The target is a bacterial CsbD-like domain-containing protein.

Target sequence: MNKDIFQGKWKQLKGEIKQRWADLTDDDIMGIEGKSDKLAGILQEKYGYSREQAEEEVDQFLDLYADESKEKR

Starting antibody Fv, with heavy (HC) and light (LC) chains each numbered sequentially: VH: QITLKESGPTLVKPTQTLTLTCTFSGFSLSKSGTRVSWIRQPPGKALEWLALILSNGKTYNNPSLKSRLTVTKDTSKNQVVLTMTNMDPVDTATYYCARLTGHFSFDYWGQGTLVTVSS VL: DIQMTQSPSSLSTSVGDRVTITCRASQGVHRRLAWYQQKPGKAPKLLIYEASTLQSGVASRFSGSGSGTDFTFTISSLQPEDVATYFCQQGLLMPRTFGQGTKLEIK

Co-folded model of the target and the binder:
Amino acid sequence: MNKDIFQGKWKQLKGEIKQRWADLTDDDIMGIEGKSDKLAGILQEKYGYSREQAEEEVDQFLDLYADESKEKR
Amino acid sequence: QITLKESGPTLVKPTQTLTLTCTFSGFSLSKSGTRVSWIRQPPGKALEWLALILSNGKTYNNPSLKSRLTVTKDTSKNQVVLTMTNMDPVDTATYYCARLTGHFSFDYWGQGTLVTVSS
Amino acid sequence: DIQMTQSPSSLSTSVGDRVTITCRASQGVHRRLAWYQQKPGKAPKLLIYEASTLQSGVASRFSGSGSGTDFTFTISSLQPEDVATYFCQQGLLMPRTFGQGTKLEIK
Repeated sequence: MNKDIFQGKWKQLKGEIKQRWADLTDDDIMGIEGKSDKLAGILQEKYGYSREQAEEEVDQFLDLYADESKEKR
Repeated sequence: QITLKESGPTLVKPTQTLTLTCTFSGFSLSKSGTRVSWIRQPPGKALEWLALILSNGKTYNNPSLKSRLTVTKDTSKNQVVLTMTNMDPVDTATYYCARLTGHFSFDYWGQGTLVTVSS
Repeated sequence: DIQMTQSPSSLSTSVGDRVTITCRASQGVHRRLAWYQQKPGKAPKLLIYEASTLQSGVASRFSGSGSGTDFTFTISSLQPEDVATYFCQQGLLMPRTFGQGTKLEIK
């Protein structure tokens, strides 16, 4: 996963994470602390993903918010 | 105008390896956030998602076919390549490449290429 | 894998009629659902994403609704050019999965 993208965009990404995984509470999102491994862990716990599934969905999510690509949705 | 086009053999014998190429026009695969999937449709049946390649080159395969599929990209040629080993008559389908959107849907598709697997 | 089940499997109706097609997911997909149109011999065309958002350039007679497991696709007034197969796709989990489609014909 691209740690620099995740940390550099953390404020923006909090809202996007809640939109994509609405069962996460505000406390869950705050506990991520801008760390992609913590996001994957909470998705395993709250959504029942395997670790591999959680990492795959986080990778795709972060790839969406790589520079210059947002308007292509 | 963004277009995708699949190319490769239309007839393959059982056990052979299929190689399909998706060629892009109107945008660059080197652009951040561009994600491409391979999707097939057997005649008269539902679409089946095969694989995804991310903008950074990372790939994911449908688990039901994981060991048979390899997806690569060649940004200098603006191409994505699917390789599928050990072809069988049940793999007869129209094969598409498609661009994945930020909403996990597919907004641009190639015209498709029918691949028939037969002796 | 998330299975997508569509109803009906086929539908024959008249120009100007309202058309309704449903899609059910085997587990909740939130709003990560898209609708496609596919004409014979052609690639699918994206009509609706995020359950209800119209893709750019798509006619306003097409609409979608729903969340979770139950989704509805509607054509408010059927036109001759709408003869096609329509299908849903979930975007919550890999592998992405598709409904088997609803074949729409005009009487």

All structures here are computed rather than measured, so every effect on binding is a prediction.

## Variant 1: HC 31 and 102, LC 32

Replacing HC Lys31 with Gly, HC Gly102 with Lys and LC Arg32 with Pro gives a design predicted to bind far better than the start. HC 102 trades a backbone hydrogen bond to target Arg20 for packing against target Leu64, which suits lysine's long hydrocarbon stem. LC Pro32 only grazes Arg20, where arginine had packed and bonded to the backbone.

The pose shifts, bringing HC Phe104 onto Arg20, while LC His30 leaves target Tyr47 for Ala22. Removing a positive charge beside Arg20 may help, but no replacement can be credited alone. This becomes the parent sequence.

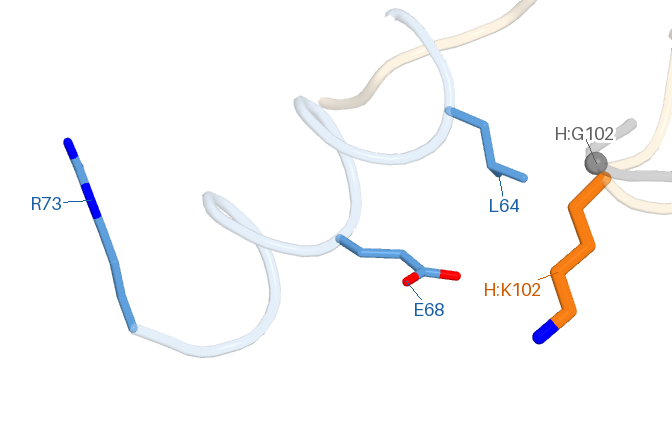
HC Gly102 to Lys, with the old residue gray, the new one orange, and target Leu64, Glu68 and Arg73 blue. These views use one predicted model apiece and draw its polar contacts as dashes; some don't hold up in repeat predictions, and the text doesn't count them.

## Variant 2: HC 104

HC Phe104 to Tyr leaves predicted binding about the same. The ring still lies against target Arg20 and Gln60, and adds a hydrogen bond to Arg20 and contact with Leu64. The new bond may only repay the cost of taking a hydroxyl out of water. The parent sequence keeps Phe.

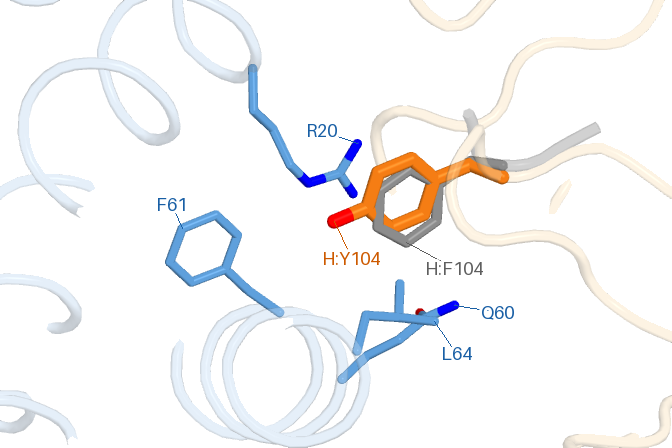
HC Phe104 to Tyr, with target Arg20, Gln60, Phe61 and Leu64.

## Variant 3: HC 54, 56 and 58

With HC Leu54 to Phe, Asn56 to Phe and Lys58 to Gly, the antibody is expected to be a weaker binder. Both rings find partners, HC Phe54 at target Asp59 and Gln60, and HC Phe56 at target Ala66 and Lys70. Glycine, however, forfeits the salt bridge to Asp59. On this acidic helix, aromatic packing may be a poor substitute for a complementary charge.

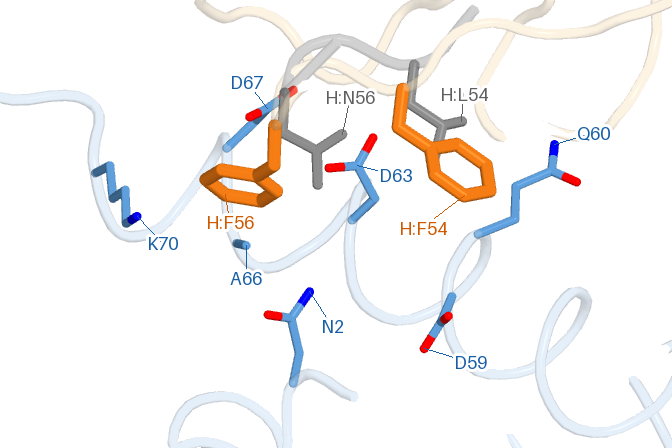
HC Leu54 to Phe and Asn56 to Phe, with target residues including Asp59, Gln60, Ala66 and Lys70.

## Variant 4: HC 55 and 56, LC 93

HC Ser55 to Lys, HC Asn56 to Tyr and LC Leu93 to Ala together score level with the parent sequence, which stays. Lysine exchanges serine's hydrogen bonds to target Asp63 and Asp67 for a salt bridge to Glu71, and tyrosine, like asparagine, only brushes Asp63. Alanine gives up most of leucine's packing on target Tyr49, Gln53 and Glu57. Gains and losses may cancel.

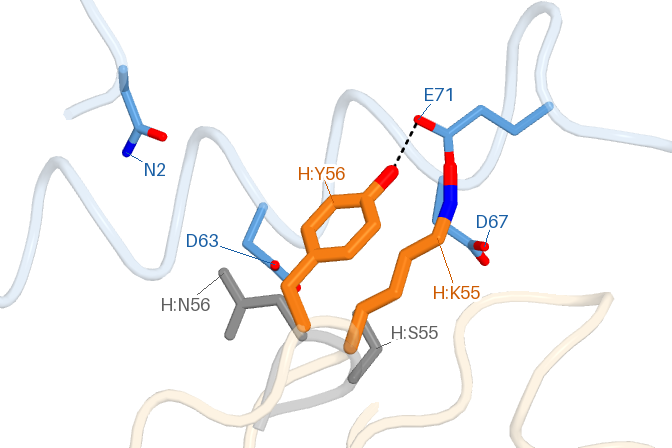
HC Ser55 to Lys and Asn56 to Tyr, with target Asn2, Asp63, Asp67 and Glu71.

## Variant 5: HC 33, LC 93 and 94

This variant combines HC Gly33 to Arg, LC Leu93 to Arg and LC Met94 to Tyr, and is predicted to bind about as well as the parent sequence. HC Arg33 pairs with target Glu68, and LC Arg93 hydrogen-bonds to target Gln53 and the Tyr47 backbone. Against that, LC Tyr94 lacks methionine's contact with target Gln60, and CDR-L1 loses packing on target Gln19 and Ala22. The added polar bonds bring no net advantage, and nothing is kept.

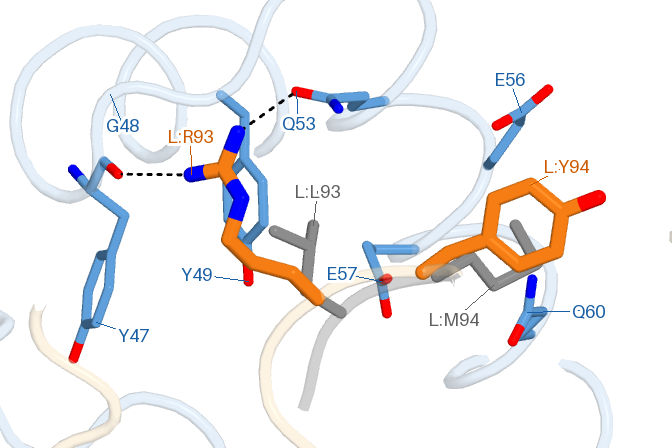
LC Leu93 to Arg and Met94 to Tyr, with target residues including Tyr47, Tyr49, Gln53 and Glu56.

## Variant 6: HC 34

HC Thr34 to Val is superior by the score and enters the parent sequence. Neither residue touches the target consistently, and elsewhere LC His30 loses packing against target Asp23. The contacts do not explain the gain, though valine may support the shape of CDR-H1 from within.

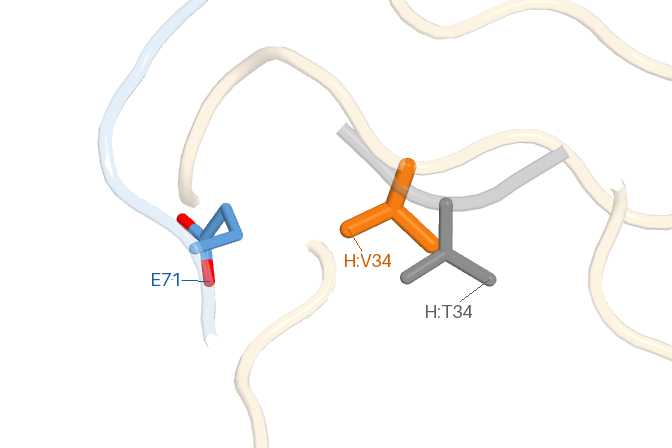
HC Thr34 to Val, with target Glu71.

## Variant 7: HC 54

HC Leu54 to His makes no appreciable difference to predicted binding. Histidine keeps leucine's contact with target Asp63 but not with Gln60. Asp63 also changes partners, losing bonds to HC Arg35 and Ser55 while gaining a salt bridge to HC Lys58, which may compensate. Leucine stays.

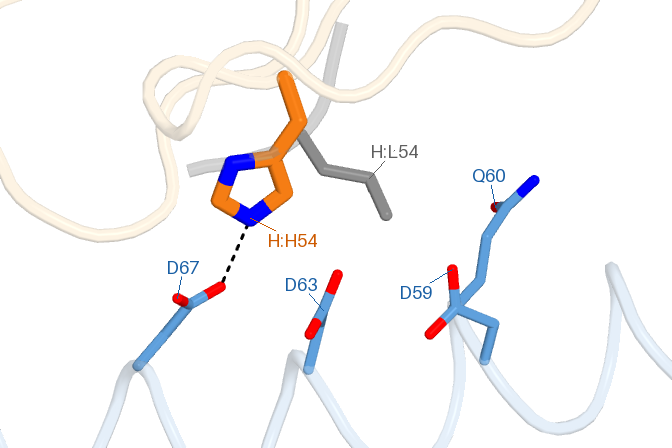
HC Leu54 to His, with target Asp59, Gln60, Asp63 and Asp67.

## Variant 8: HC 31 and 52, LC 92

The combination of HC Gly31 to Leu, HC Leu52 to Phe and LC Leu92 to Gln is predicted to bind worse. HC 31 remains without a lasting contact, and HC 52 still meets target Gln60. LC Gln92 gives up packing on target Tyr47 and adds hydrogen bonds to Arg20 and Tyr49.

Other contacts lapse too: HC Tyr60 with target Gln60, HC Lys102 with target Leu64, and the LC Gly91 backbone with Arg20. These losses may outweigh the new bonds, although the responsible replacement is not isolated.

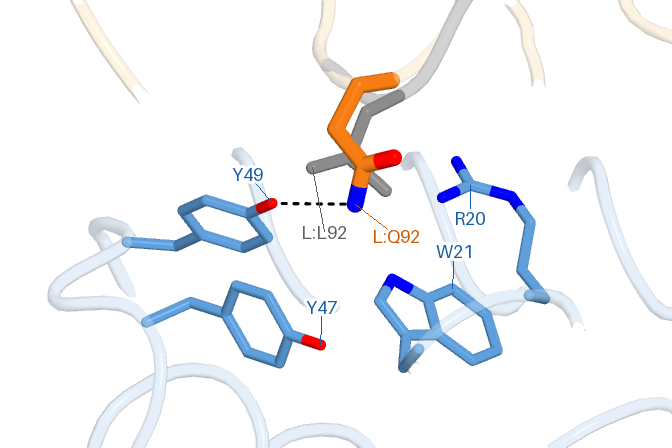
LC Leu92 to Gln, with target Arg20, Trp21, Tyr47 and Tyr49.

## Variant 9: HC 56, LC 91 and 94

After HC Asn56 to Ser, LC Gly91 to Leu and LC Met94 to Asn, expected binding is essentially unchanged. LC 91 and 94 retain their backbone hydrogen bonds to target Arg20 and Glu57, which may explain the tolerance. Asparagine substitutes a hydrogen bond to target Gln60 for methionine's packing, and the HC Ser56 backbone bonds to target Asp63. The parent sequence stands.

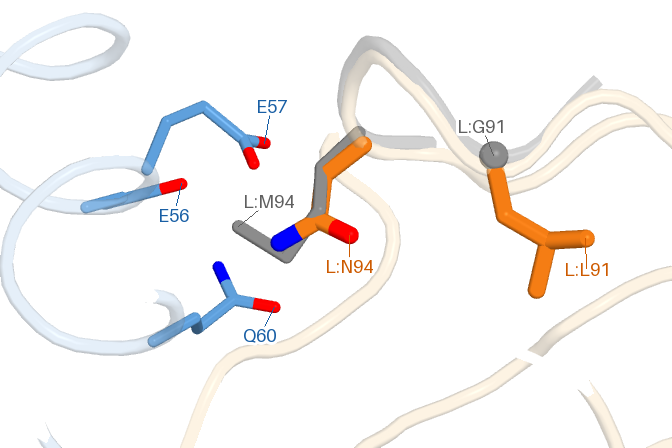
LC Met94 to Asn and Gly91 to Leu, with target Glu56, Glu57 and Gln60.

## Variant 10: HC 32 and 108, LC 93

HC Ser32 to Asp, HC Tyr108 to Val and LC Leu93 to Ile yield a design comparable by the score, which is not carried forward. The HC positions have little or no target contact to lose. Isoleucine preserves most of leucine's role, resting on target Tyr49 and Gln53 though no longer on Glu57.

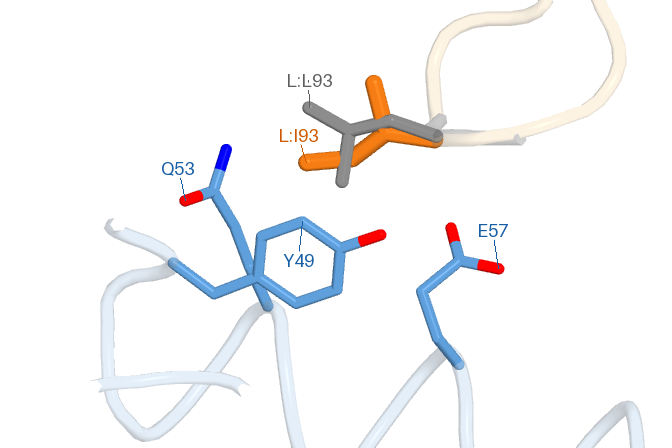
LC Leu93 to Ile, with target Tyr49, Gln53 and Glu57.

## Variant 11: LC 92

LC Leu92 to His is expected to make a weaker binder. Locally it looks attractive, since histidine keeps the packing on target Tyr47 and both packs against and hydrogen-bonds to Tyr49. Yet LC Gly91 loses its backbone bond to target Arg20, HC Tyr60 leaves target Gln60, and LC His30 moves from target Ala22 to Tyr47. Accommodating the polar ring appears to unsettle the wider interface.

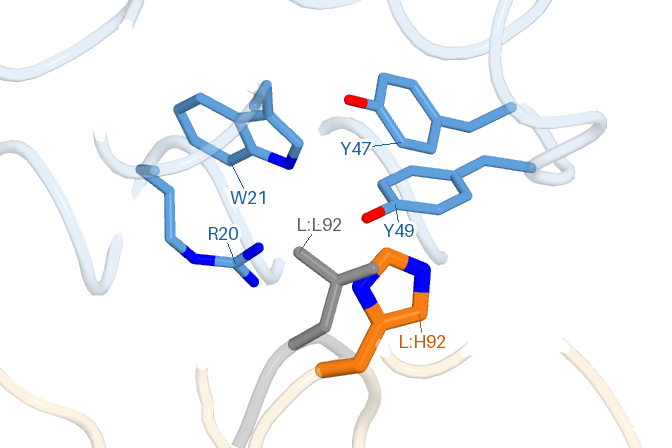
LC Leu92 to His, with target Arg20, Trp21, Tyr47 and Tyr49.

## Variant 12: HC 32 and 104, LC 93

A variant carrying HC Ser32 to Thr, HC Phe104 to Tyr and LC Leu93 to Gly is inferior by the score. Threonine only skims the target, and tyrosine repeats the contacts that are neutral in variant 2. Suspicion therefore falls on glycine, which removes packing on target Tyr49, Gln53 and Glu57. Since alanine is tolerated there in variant 4, added loop flexibility may matter too, but neither replacement is tested alone.

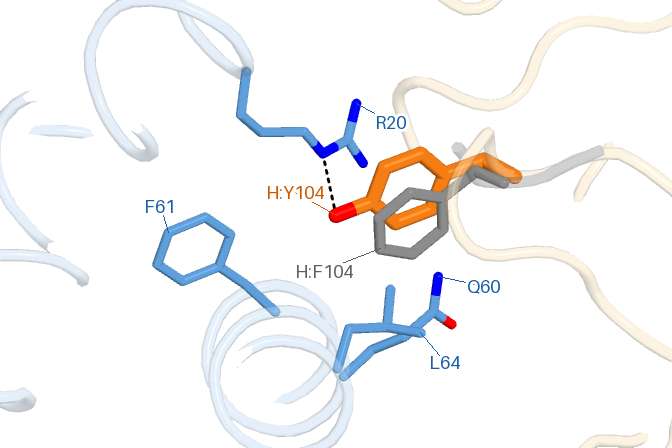
HC Phe104 to Tyr, with target Arg20, Gln60, Phe61 and Leu64.

## Variant 13: HC 104 and 107, LC 94

With HC Phe104 to Lys, HC Asp107 to Trp and LC Met94 to Lys, the antibody is predicted to bind far worse. The complex cannot be modeled reliably, so the new contacts are unknown. In the parent sequence HC Phe104 lies against target Arg20, where lysine would plausibly meet repulsion. Altering the packing of LC Met94, or reshaping CDR-H3 through HC 107, could also contribute.

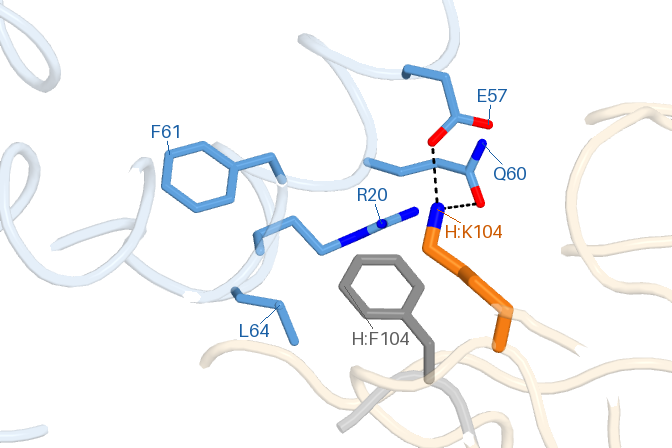
HC Phe104 to Lys, with target Arg20, Glu57, Gln60, Phe61 and Leu64.

## Variant 14: LC 92

Predicted binding is worse for LC Leu92 to Ser. The small side chain hydrogen-bonds to target Tyr49 but no longer covers Tyr47. As with glutamine and histidine, LC Gly91 loses its bond to target Arg20 and HC Tyr60 its packing on target Gln60. The recurring pattern suggests that a polar residue reaching for Tyr49 draws the binder out of its preferred fit.

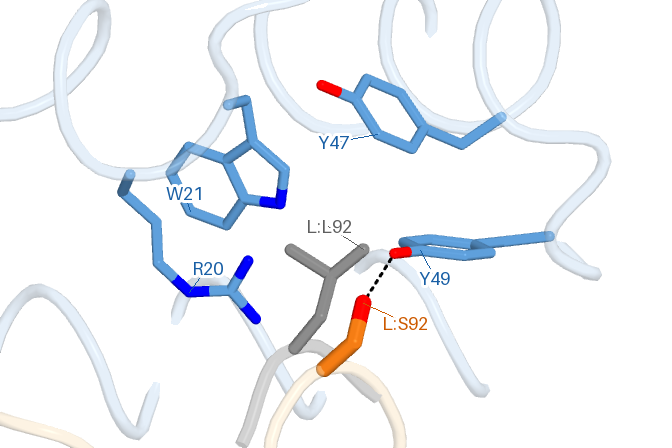
LC Leu92 to Ser, with target Arg20, Trp21, Tyr47 and Tyr49.

## Variant 15: LC 91

LC Gly91 to Ile is inferior to the parent sequence by the score. The backbone bond to target Arg20 survives, but despite new contacts elsewhere, HC Tyr60 loses packing on target Gln60, as does LC Leu93 on target Glu57. Leucine is accepted here alongside other replacements in variant 9, so isoleucine's branching next to the backbone is a likelier cause than size alone.

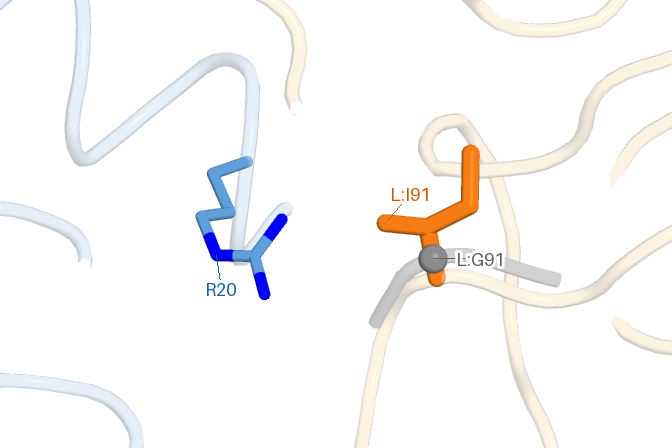
LC Gly91 to Ile, with target Arg20.

## Variant 16: HC 31 and 35, LC 31

HC Gly31 to Phe, HC Arg35 to Gly and LC Arg31 to Tyr are together expected to give a stronger binder. HC Phe31 finds no stable target partner, while LC Tyr31 extends the packing on target Gln19 to Ala22. HC Gly35 surrenders arginine's salt bridge to target Asp63 and most of its contact with Leu64.

The pose shifts. HC Gly33 now forms a hydrogen bond with Leu64 between backbones, HC Leu54 packs against Leu64, and HC Asn56 bonds to Asp63. HC Ser55 releases Asp63, and HC Lys58 releases target Asp59. Removing the bulky HC arginine may let the helix settle against the loops, though that effect is not isolated. All three replacements join the parent sequence.

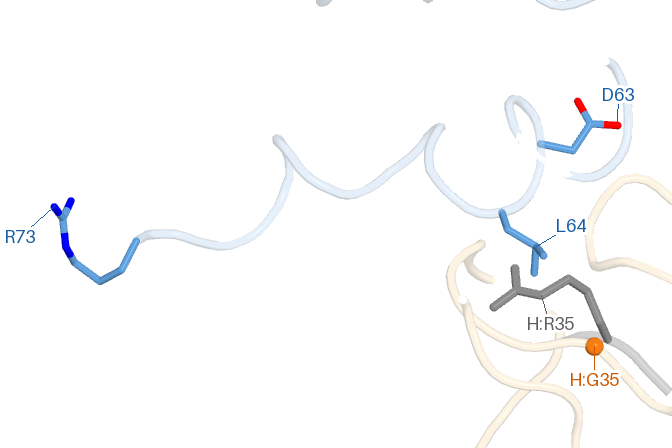
HC Arg35 to Gly, with target Asp63, Leu64 and Arg73.

## Variant 17: HC 32, 54 and 56

Introducing HC Ser32 to Tyr, Leu54 to Tyr and Asn56 to His gives a design far inferior by the score. HC 32 leaves target Ala66, and all three rings gather on target Asp63. The HC Gly33 backbone bond to target Leu64 disappears, along with HC Leu52's packing on target Gln60, and HC Lys58 switches from target Asp63 to Asp59. Crowding probably disturbs the close fit of the helix.

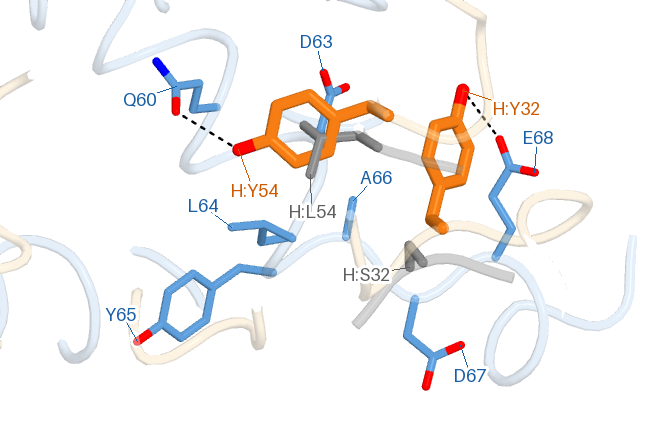
HC Ser32 to Tyr and Leu54 to Tyr, with target residues including Gln60, Asp63, Leu64 and Ala66.

## Variant 18: HC 104

The HC Phe104 to Leu variant is predicted to bind worse. Leucine still meets target Arg20 but lacks the ring's contacts with Gln60 and Leu64, and the backbones of LC Gly91 and Leu92 lose their bonds to Arg20. Because tyrosine alone is tolerated, the site seems to need a broad aromatic face, perhaps to hold the arginine in position.

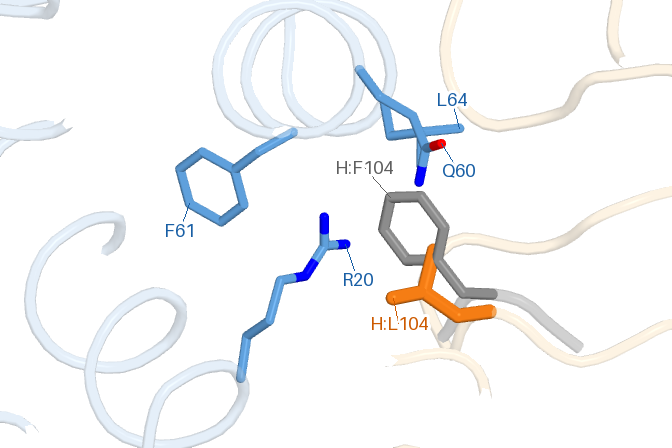
HC Phe104 to Leu, with target Arg20, Gln60, Phe61 and Leu64.

## What the target favors

Variant 16 is the best design overall and is predicted to bind far better than the start. It carries HC Phe31, Val34, Gly35 and Lys102, with LC Tyr31 and Pro32.

Final sequence: VH: QITLKESGPTLVKPTQTLTLTCTFSGFSLSFSGVGVSWIRQPPGKALEWLALILSNGKTYNNPSLKSRLTVTKDTSKNQVVLTMTNMDPVDTATYYCARLTKHFSFDYWGQGTLVTVSS VL: DIQMTQSPSSLSTSVGDRVTITCRASQGVHYPLAWYQQKPGKAPKLLIYEASTLQSGVASRFSGSGSGTDFTFTISSLQPEDVATYFCQQGLLMPRTFGQGTKLEIK

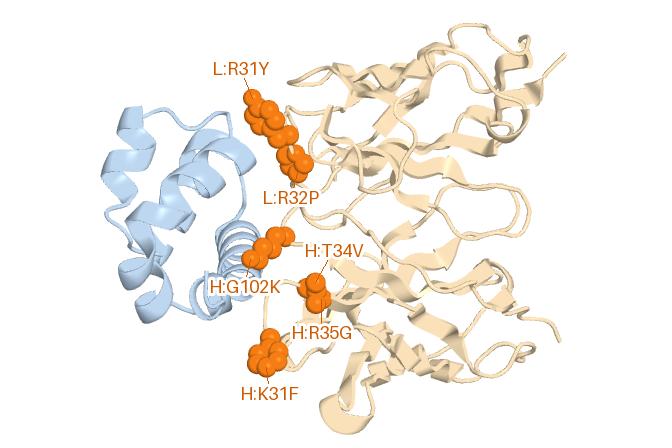
The final complex, with the target pale blue, the binder pale orange and side chains that differ from the start as orange spheres.

The predictions favor enclosing target Arg20 with an aromatic ring at HC 104 and backbone hydrogen bonds from LC 91 and 92. Glycine suits LC 91, and nonpolar leucine suits LC 92, against target Tyr47. LC 93 and 94 appear more permissive. LC Arg96, never varied, bonds to target Glu57 and Gln60.

Along the acidic helix, HC Leu52, Leu54, Tyr60 and Lys102 supply packing around target Gln60 and Leu64, while HC Asn56 and Lys58 offer polar and positive partners for target Asp63. Valine is favored at HC 34, away from direct contact. Glycine at HC 35, lysine at HC 102, tyrosine at LC 31 and proline at LC 32 are supported only as parts of combinations.

The predictions disfavor polar residues at LC 92, isoleucine at LC 91, loss of the ring at HC 104, and combinations that place rings at both HC 54 and 56. An added hydrogen bond is seldom worth disturbing the packing and backbone bonds around it.